Fitting a nanobody to a Riemerella HTH asnC-type protein

The surface this nanobody covers is a helix with neighboring strands and loops, where hydrophobic side chains lie among charged groups and exposed backbone. It belongs to an HTH asnC-type domain-containing protein from Riemerella.

Target: MKEIAAKVSLSVTPVHDRIKKLEANGYIKGYTAIVDAEKLGYGFTTYMQIKLIKHQEDIFNKFKEEILSFEEVTEAAFTSGDYDVIMKLLLRDLHHYEEFILRKISKLDIIDSVKSSFTFKYIKNNHQAVSVENIK

Starting nanobody: QVQLQESGGGLVQAGGSLRLSCAASGFTFSDFLMGWYRQAPGKEREFVAAIYNEELPSYADSVKGRFTISRDNAKNTVYLQMNSLKPEDTAVYYCAAFDPDRVRDFEYWGQGTQVTVSS

Predicted starting complex, target first:
């Protein structure tokens, strides 16, 4: 609370009231910490595109249920184009990537093909930042 | 046929340096994640370093600051520069290649090269 107030040059009480209004109006759905994954030993980020064997609702539901249990997957979305899914993996190292493929992904019979892209530098990473001048 | 051939291993005194090389053929080298693993007697194979491109090296904690991985895509070769070697670095070192576009039969291994660090 105090850190937010300092950034917007407001006292704590008016900032608290504005935050509660945003929550009540549904603009704020929750809170999370932004952590430095590399300091926690997770310096190996991978984006994986996945093509499923069929473009059908039951296959999509099976895939969704499987990846919700995978702690390595921090983001996942169904996408248009040549692939059906893109997901972000947060991993320790190459060995962790190898184990994840071998022990988890390779066992899914609904996967037709994958493409893994390894992240070496972020150009932009705003953690869902949006413009606020249009609120109200 | 995928082939990975390690070279540059040997006997070295503690504090010394070695440079390992791994020549690759039979695949599109620039598309693969390349790495080094090692296996000491009586221990499981462990991760040492990996590289996708010059801006994306990764190291095990035990070798950070002492080992440097690099690759030369024009020569289809990955390197491991090992400095400040310790007796605990003694192991067979394996070159590995991983196809990021497969989920089965996606990894390839060299035959290994022995590195022995004496006190």
């Amino acid at each position: 609370m105090k850190e937010i107030a300092a950034k917007v040059s407001l006292s704590v009480t008016p900032v608290h009231d504005r935050i509660k209004k945003l929550e009540a109006n549904g603009y704020i759905k929750g809170y999370t910490a932004i952590v430095d994954a590399e300091k926690l030993g997770y310096g190996f980020t991978t984006y994986m595109q996945i093509k499923l064997i069929k473009h059908q609702e039951d296959i999509f539901n099976k895939f969704k249920e499987e990846i919700l249990s995978f702690e390595e997957v921090t983001e996942a979305a169904f996408t248009s184009g040549d692939y059906d899914v893109i997901m972000k993996l947060l991993l320790r190292d190459l060995h962790h990537y190898e184990e994840f493929i071998l022990r988890k992904i390779s066992k899914l019979d609904i996967i037709d093909s994958v493409k893994s892209s390894f992240t070496f530098k972020y150009i932009k990473n705003n953690h869902q930042a949006v413009s606020v001048e249009n609120i109200k | 046929q995928v082939q990975l051939q390690e070279s540059g291993g040997g006997l070295v005194q503690a504090g010394g340096s070695l440079r390992l090389s791994c020549a690759a053929s039979g695949f599109t080298f620039s598309d693969f994640l390349m790495g080094w693993y090692r296996q000491a007697p009586g221990k499981e194979r462990e991760f040492v370093a990996a590289i996708y491109n010059e801006e994306l090296p990764s190291y095990a904690d035990s070798v950070k600051g002492r080992f440097t991985i690099s690759r030369d895509n024009a020569k289809n070769t990955v390197y491991l520069q090992m400095n400040s070697l310790k007796p605990e670095d003694t192991a067979v070192y394996y070159c590995a290649a991983f196809d990021p576009d497969r989920v089965r039969d996606f990894e390839y291994w060299g035959q290994g090269t022995q590195v022995t660090v004496s006190s």

Every structure and outcome here is computed, with nothing measured at the bench. Numbering runs sequentially along each chain, and residues are the binder's unless marked as the target's.

At the start, framework residues Y37 and F47 meet the target helix around H95. CDR1 and CDR2 cover target L94 and F118, with CDR2 extending to target F120, while CDR3 spans helix and strand. This is our first working design.

What happens with P to T at position 100, in CDR3?

Prediction: Binding is essentially unchanged by the score, so proline stays. Threonine loses the backbone-to-backbone hydrogen bond with target S116 but still bonds to that residue, keeps target F118 and adds target Y97. These changes may offset one another.

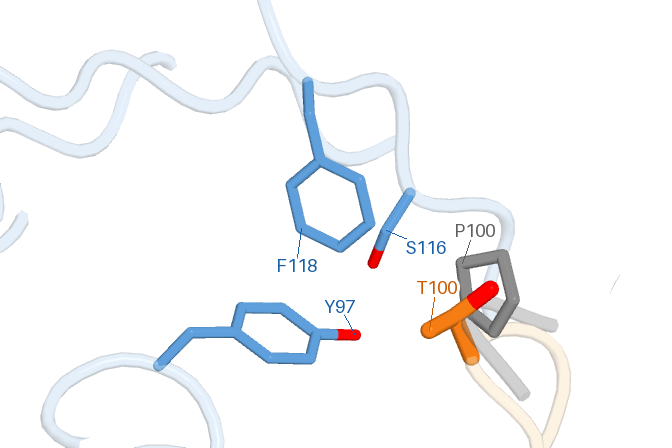
P to T at position 100, with the old side chain gray, the new one orange, and target Y97, S116 and F118 blue. The close-ups each come from a single predicted structure, whose polar contacts are dashed; the text follows the consensus of the predictions, so the two can differ.

How about A to H at position 50, F to L at 98 and F to Y at 106?

Prediction: This is a poorer predicted binder. H50 reaches more of the helix, but L98 gives up target L94 and Y106 gives up target E98. Looser CDR3 packing may outweigh what histidine adds.

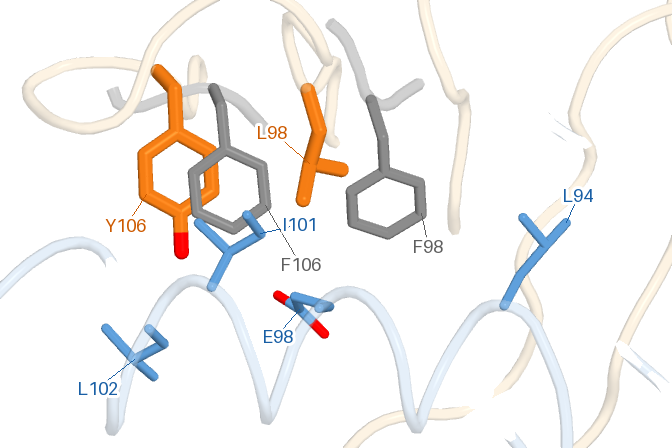
F to L at 98 and F to Y at 106, with target L94, E98 and I101.

Suppose we combine L to F at position 56, R to A at 104 and F to Y at 106?

Prediction: A large predicted loss follows. The original residues touch target F118 through F120, the backbone of target S106, and target E98 and I101, respectively. The variant cannot be placed reliably, so its contacts offer no explanation.

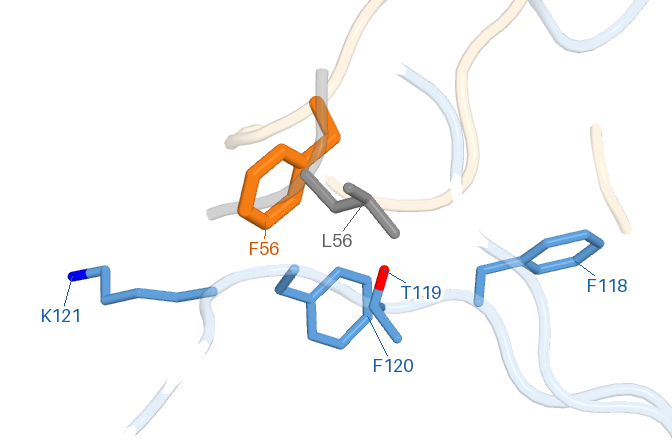
L to F at position 56, beside target F118, T119 and F120.

What if L to F at position 56 comes with R to L at 102 and R to K at 104?

Prediction: The variant is far inferior by the score, and its placement is uncertain. Like the previous round, it alters both L56 and R104, which casts suspicion on those positions without separating them.

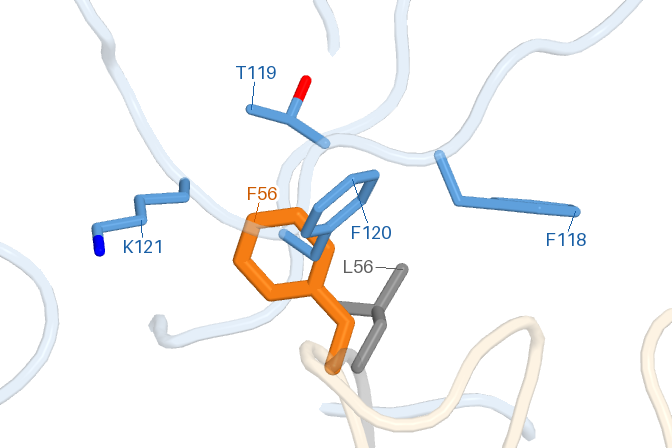
L to F at position 56, overlaid on the working design's pose near target F118 through K121.

What do you expect from N to V at position 53, P to F at 100 and D to W at 101?

Prediction: Predicted binding is sharply reduced. P100 and D101 normally lie against target S116 and K115. Bulky rings might crowd that strand, though no dependable pose confirms it.

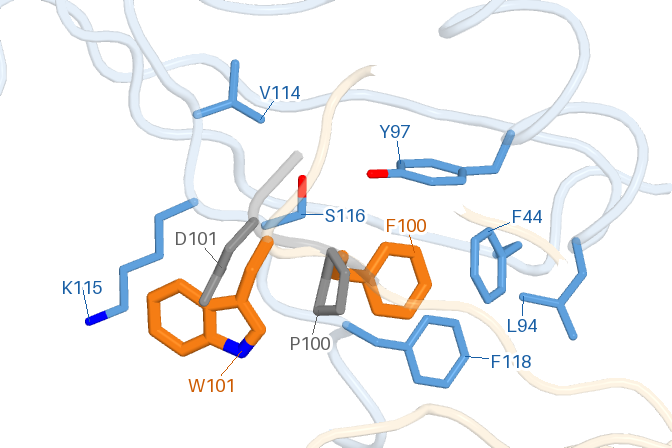
P to F at 100 and D to W at 101, with target K115, S116 and F118.

How do L to Y at position 33, F to L at 106 and E to K at 107 fare?

Prediction: The score is about level, and the working design stands. K107 turns a like-charge encounter with target E98 into a salt bridge. However, Y33 loses target F118, and L106 trades target E98 and I101 for L102, perhaps cancelling the benefit.

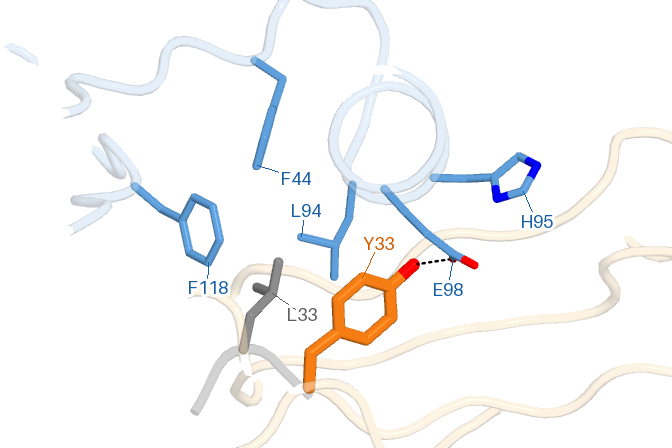
L to Y at position 33, near target L94 and F118.

And L to I at position 33, N to I at 53 and E to D at 107?

Prediction: This is a better predicted binder and becomes the working design. I33 adds target Y97 to its contacts, I53 offers target F120 a hydrophobic partner, and the shorter D107 withdraws from acidic target E98. Each could help, but none is tested alone.

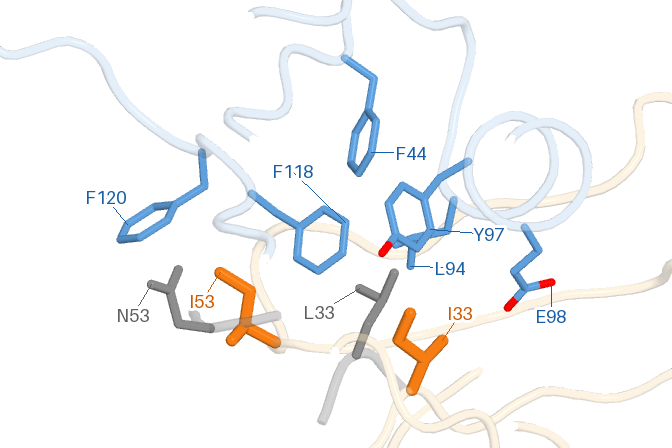
L to I at 33 and N to I at 53, with target L94, Y97, F118 and F120.

Where do E to L at position 55, V to T at 103 and R to I at 104 take us?

Prediction: The predicted loss is large. L55 and T103 retain their predecessors' partners, although threonine brings a hydroxyl to hydrophobic target I105 and V114. Isoleucine cannot supply arginine's hydrogen bond to the backbone of target I111, another plausible cost.

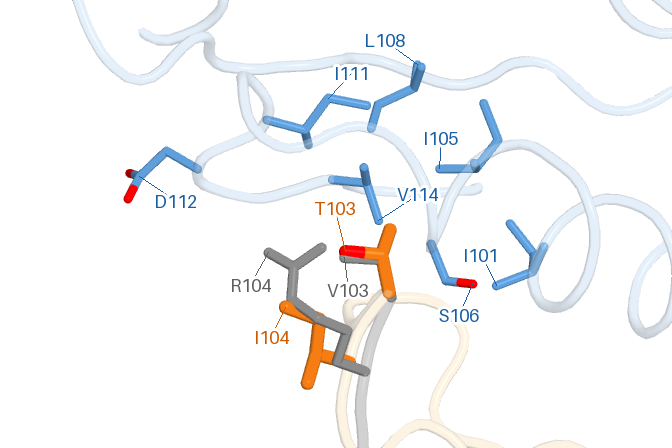
V to T at 103 and R to I at 104, with target I105, I111 and V114.

What follows from Y to F at position 52, I to W at 53 and F to M at 106?

Prediction: We get a much poorer predicted binder. The replaced residues cover target L94, F118, F120, I101 and L102. That hydrophobic fit may be disturbed, but the variant has no trustworthy pose to inspect.

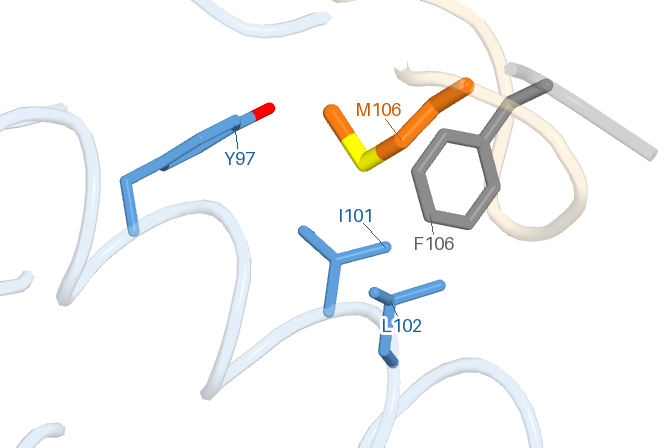
F to M at position 106, beside target Y97, I101 and L102.

What about Y to W at position 52, I to F at 53 and E to Q at 55?

Prediction: Predicted binding falls steeply, and the docking is unresolved. Y52, I53 and E55 ordinarily gather around target F118 and F120, where larger rings may not fit.

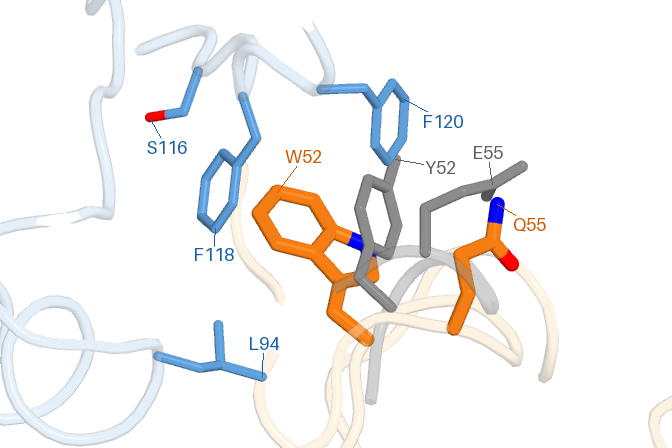
Y to W at 52 and E to Q at 55, with target L94, F118 and F120.

How does E to D at position 55 compare?

Prediction: It is inferior by the score. Aspartate keeps the charge but is one carbon shorter and no longer rests against target F120, suggesting that reach matters here.

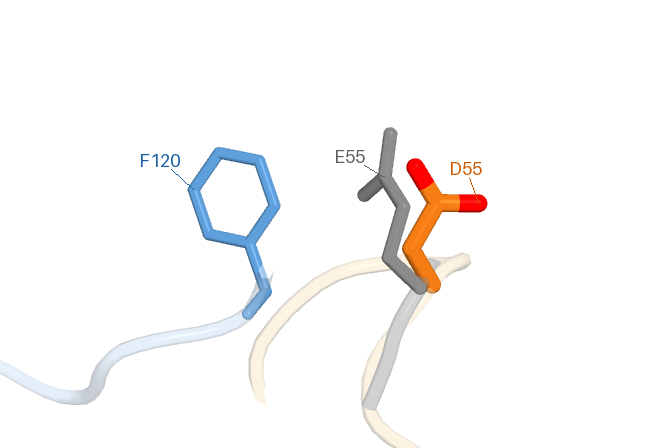
E to D at position 55, with target F120.

What does D to M at position 101 do?

Prediction: Predicted binding is greatly reduced. D101 only grazes the strand in this working design, whereas methionine settles against target K115. Meanwhile, the backbone of P100 loses its hydrogen bond to target Y97. These shifts do not explain so large a drop.

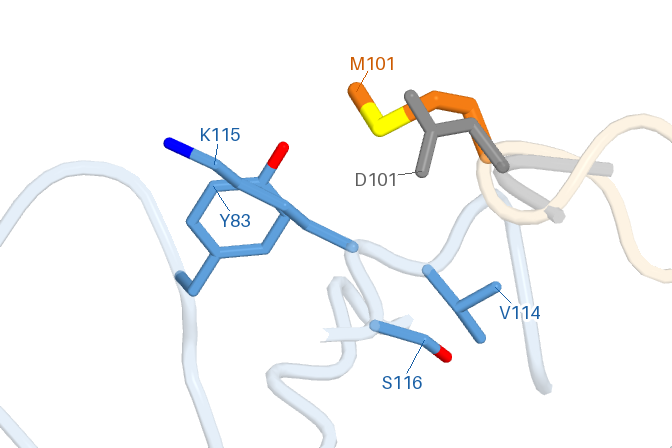
D to M at position 101, near target V114, K115 and S116.

And P to I at position 57, in CDR2?

Prediction: A predicted gain makes this the working design. Proline has no lasting target contact, and isoleucine merely brushes target L94. Elsewhere, Y37 gains packing and a hydrogen bond with target H95, while P100 exchanges its bond to target Y97 for backbone pairing with target S116. The benefit may be indirect, with the removal of rigid proline letting the nanobody settle differently.

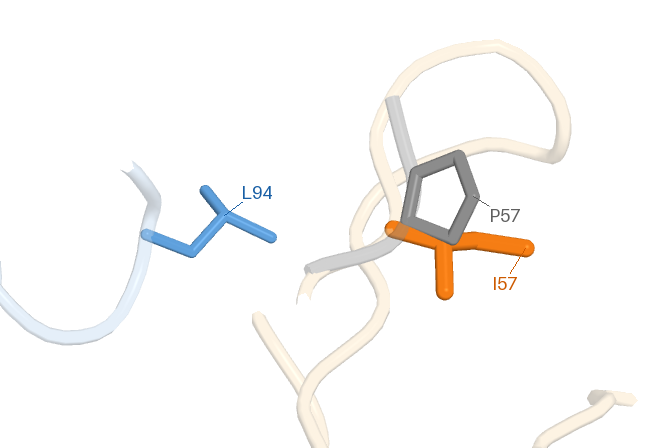
P to I at position 57, with target L94.

Suppose we make I to A at position 33, P to T at 100 and D to N at 107?

Prediction: This is a far poorer predicted binder. Alanine loses target L94, Y97 and F118, and T100 loses backbone pairing with target S116, while position 107 remains peripheral. Lost hydrophobic cover probably contributes.

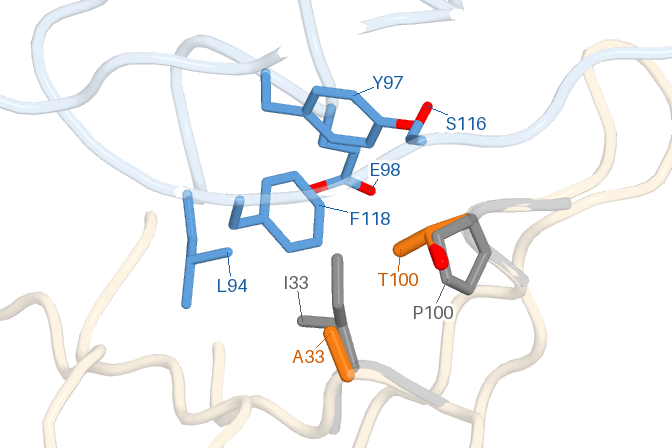
I to A at 33 and P to T at 100, with target L94, Y97, S116 and F118.

What comes of R to K at position 102?

Prediction: Predicted binding holds about steady, and arginine stays. Both side chains only skim target I101 and V114, so this exchange of positive residues probably has little to disturb.

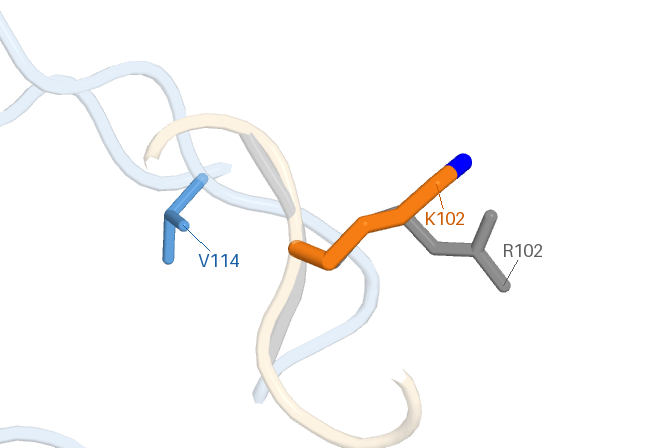
R to K at position 102, near target V114.

How about D to N at position 101?

Prediction: It roughly ties by the score, so aspartate remains. Contact with target K115 lightens. The negative charge seems dispensable, and the contrast with methionine suggests a preference for small polar residues.

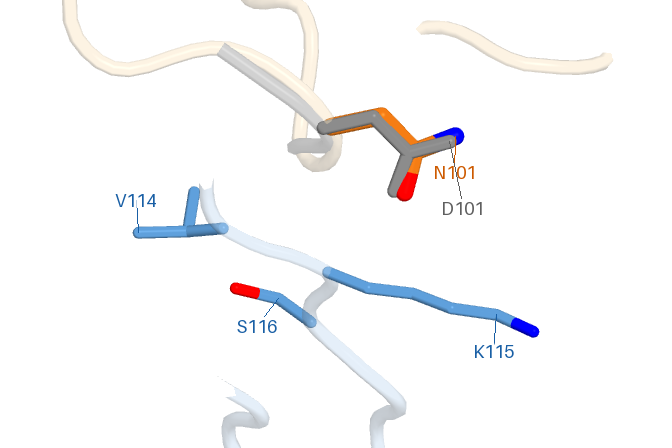
D to N at position 101, beside target V114, K115 and S116.

What would you guess for E to Y at position 55, S to Y at 58 and R to T at 104?

Prediction: A heavy predicted loss results, with no reliable placement. In the working design, E55 touches target F120, S58 hydrogen-bonds to the target backbone at L94, and R104 does so at target I111 and D112. Tyrosine may crowd serine's site, and threonine may lack arginine's reach.

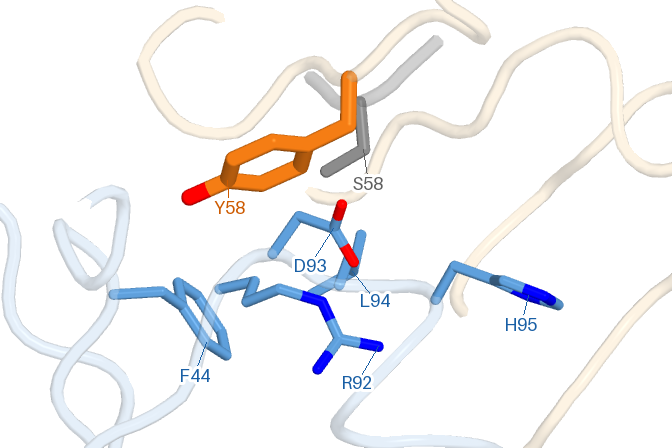
S to Y at position 58, with target D93, L94 and H95.

What if I to A at position 33 and P to T at 100 come with D to N at 101?

Prediction: The variant is inferior by the score. T100 preserves the bonds to target S116 and N101 eases off target K115, while A33 again loses its hydrophobic partners. Alanine is the likeliest cause, since the other mutations are about neutral alone, although threonine's solo round uses the starting design.

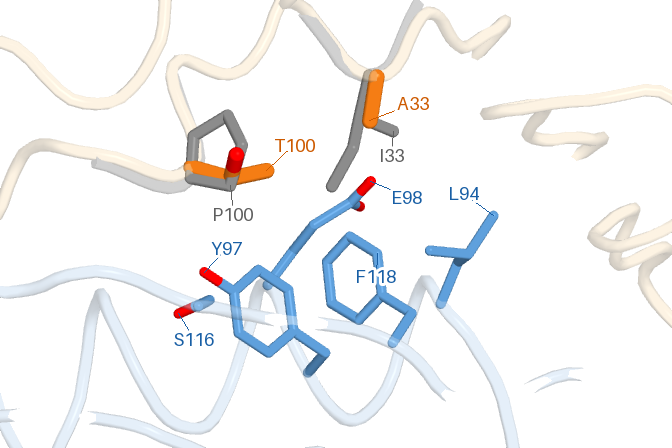
I to A at 33 and P to T at 100, beside target L94, Y97, S116 and F118.

The best design of the series carries L to I at position 33, N to I at 53, P to I at 57 and E to D at 107. It is a far better predicted binder than the start, with a confidently modelled interface.

Final nanobody: QVQLQESGGGLVQAGGSLRLSCAASGFTFSDFIMGWYRQAPGKEREFVAAIYIEELISYADSVKGRFTISRDNAKNTVYLQMNSLKPEDTAVYYCAAFDPDRVRDFDYWGQGTQVTVSS

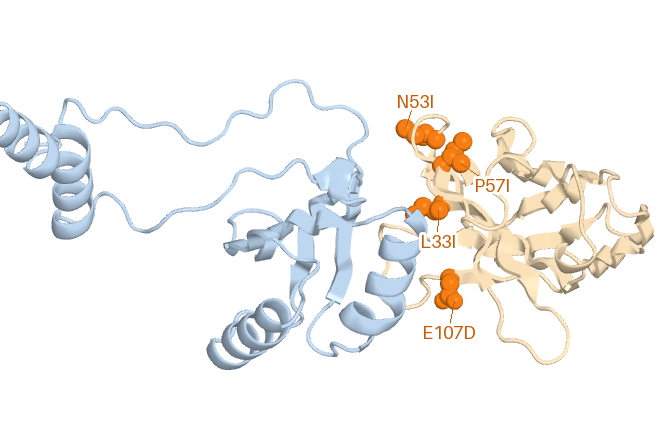
The final complex, with the target pale blue, the binder pale orange and side chains that differ from the start as orange spheres.

So what does this target want? The predictions favor closely fitted hydrophobic cover: I33 and Y52 over target L94 and F118, I53 and L56 against target F120, and F98, V103 and F106 along the helix. Hydrogen bonds surround this cover, from Y37 to target H95 and E98, from S58 and the long R104 to the target backbone, and from the backbone of P100 to target S116.

They also favor isoleucine over proline at 57, enough length at 55 to reach target F120, a small polar residue at 101 and, more tentatively, keeping negative charge at 107 away from target E98. They argue against alanine at 33, aspartate at 55 and methionine at 101. Replacing R104 or adding bulky rings to CDR2 is also disfavored, though that evidence comes only from combined mutations.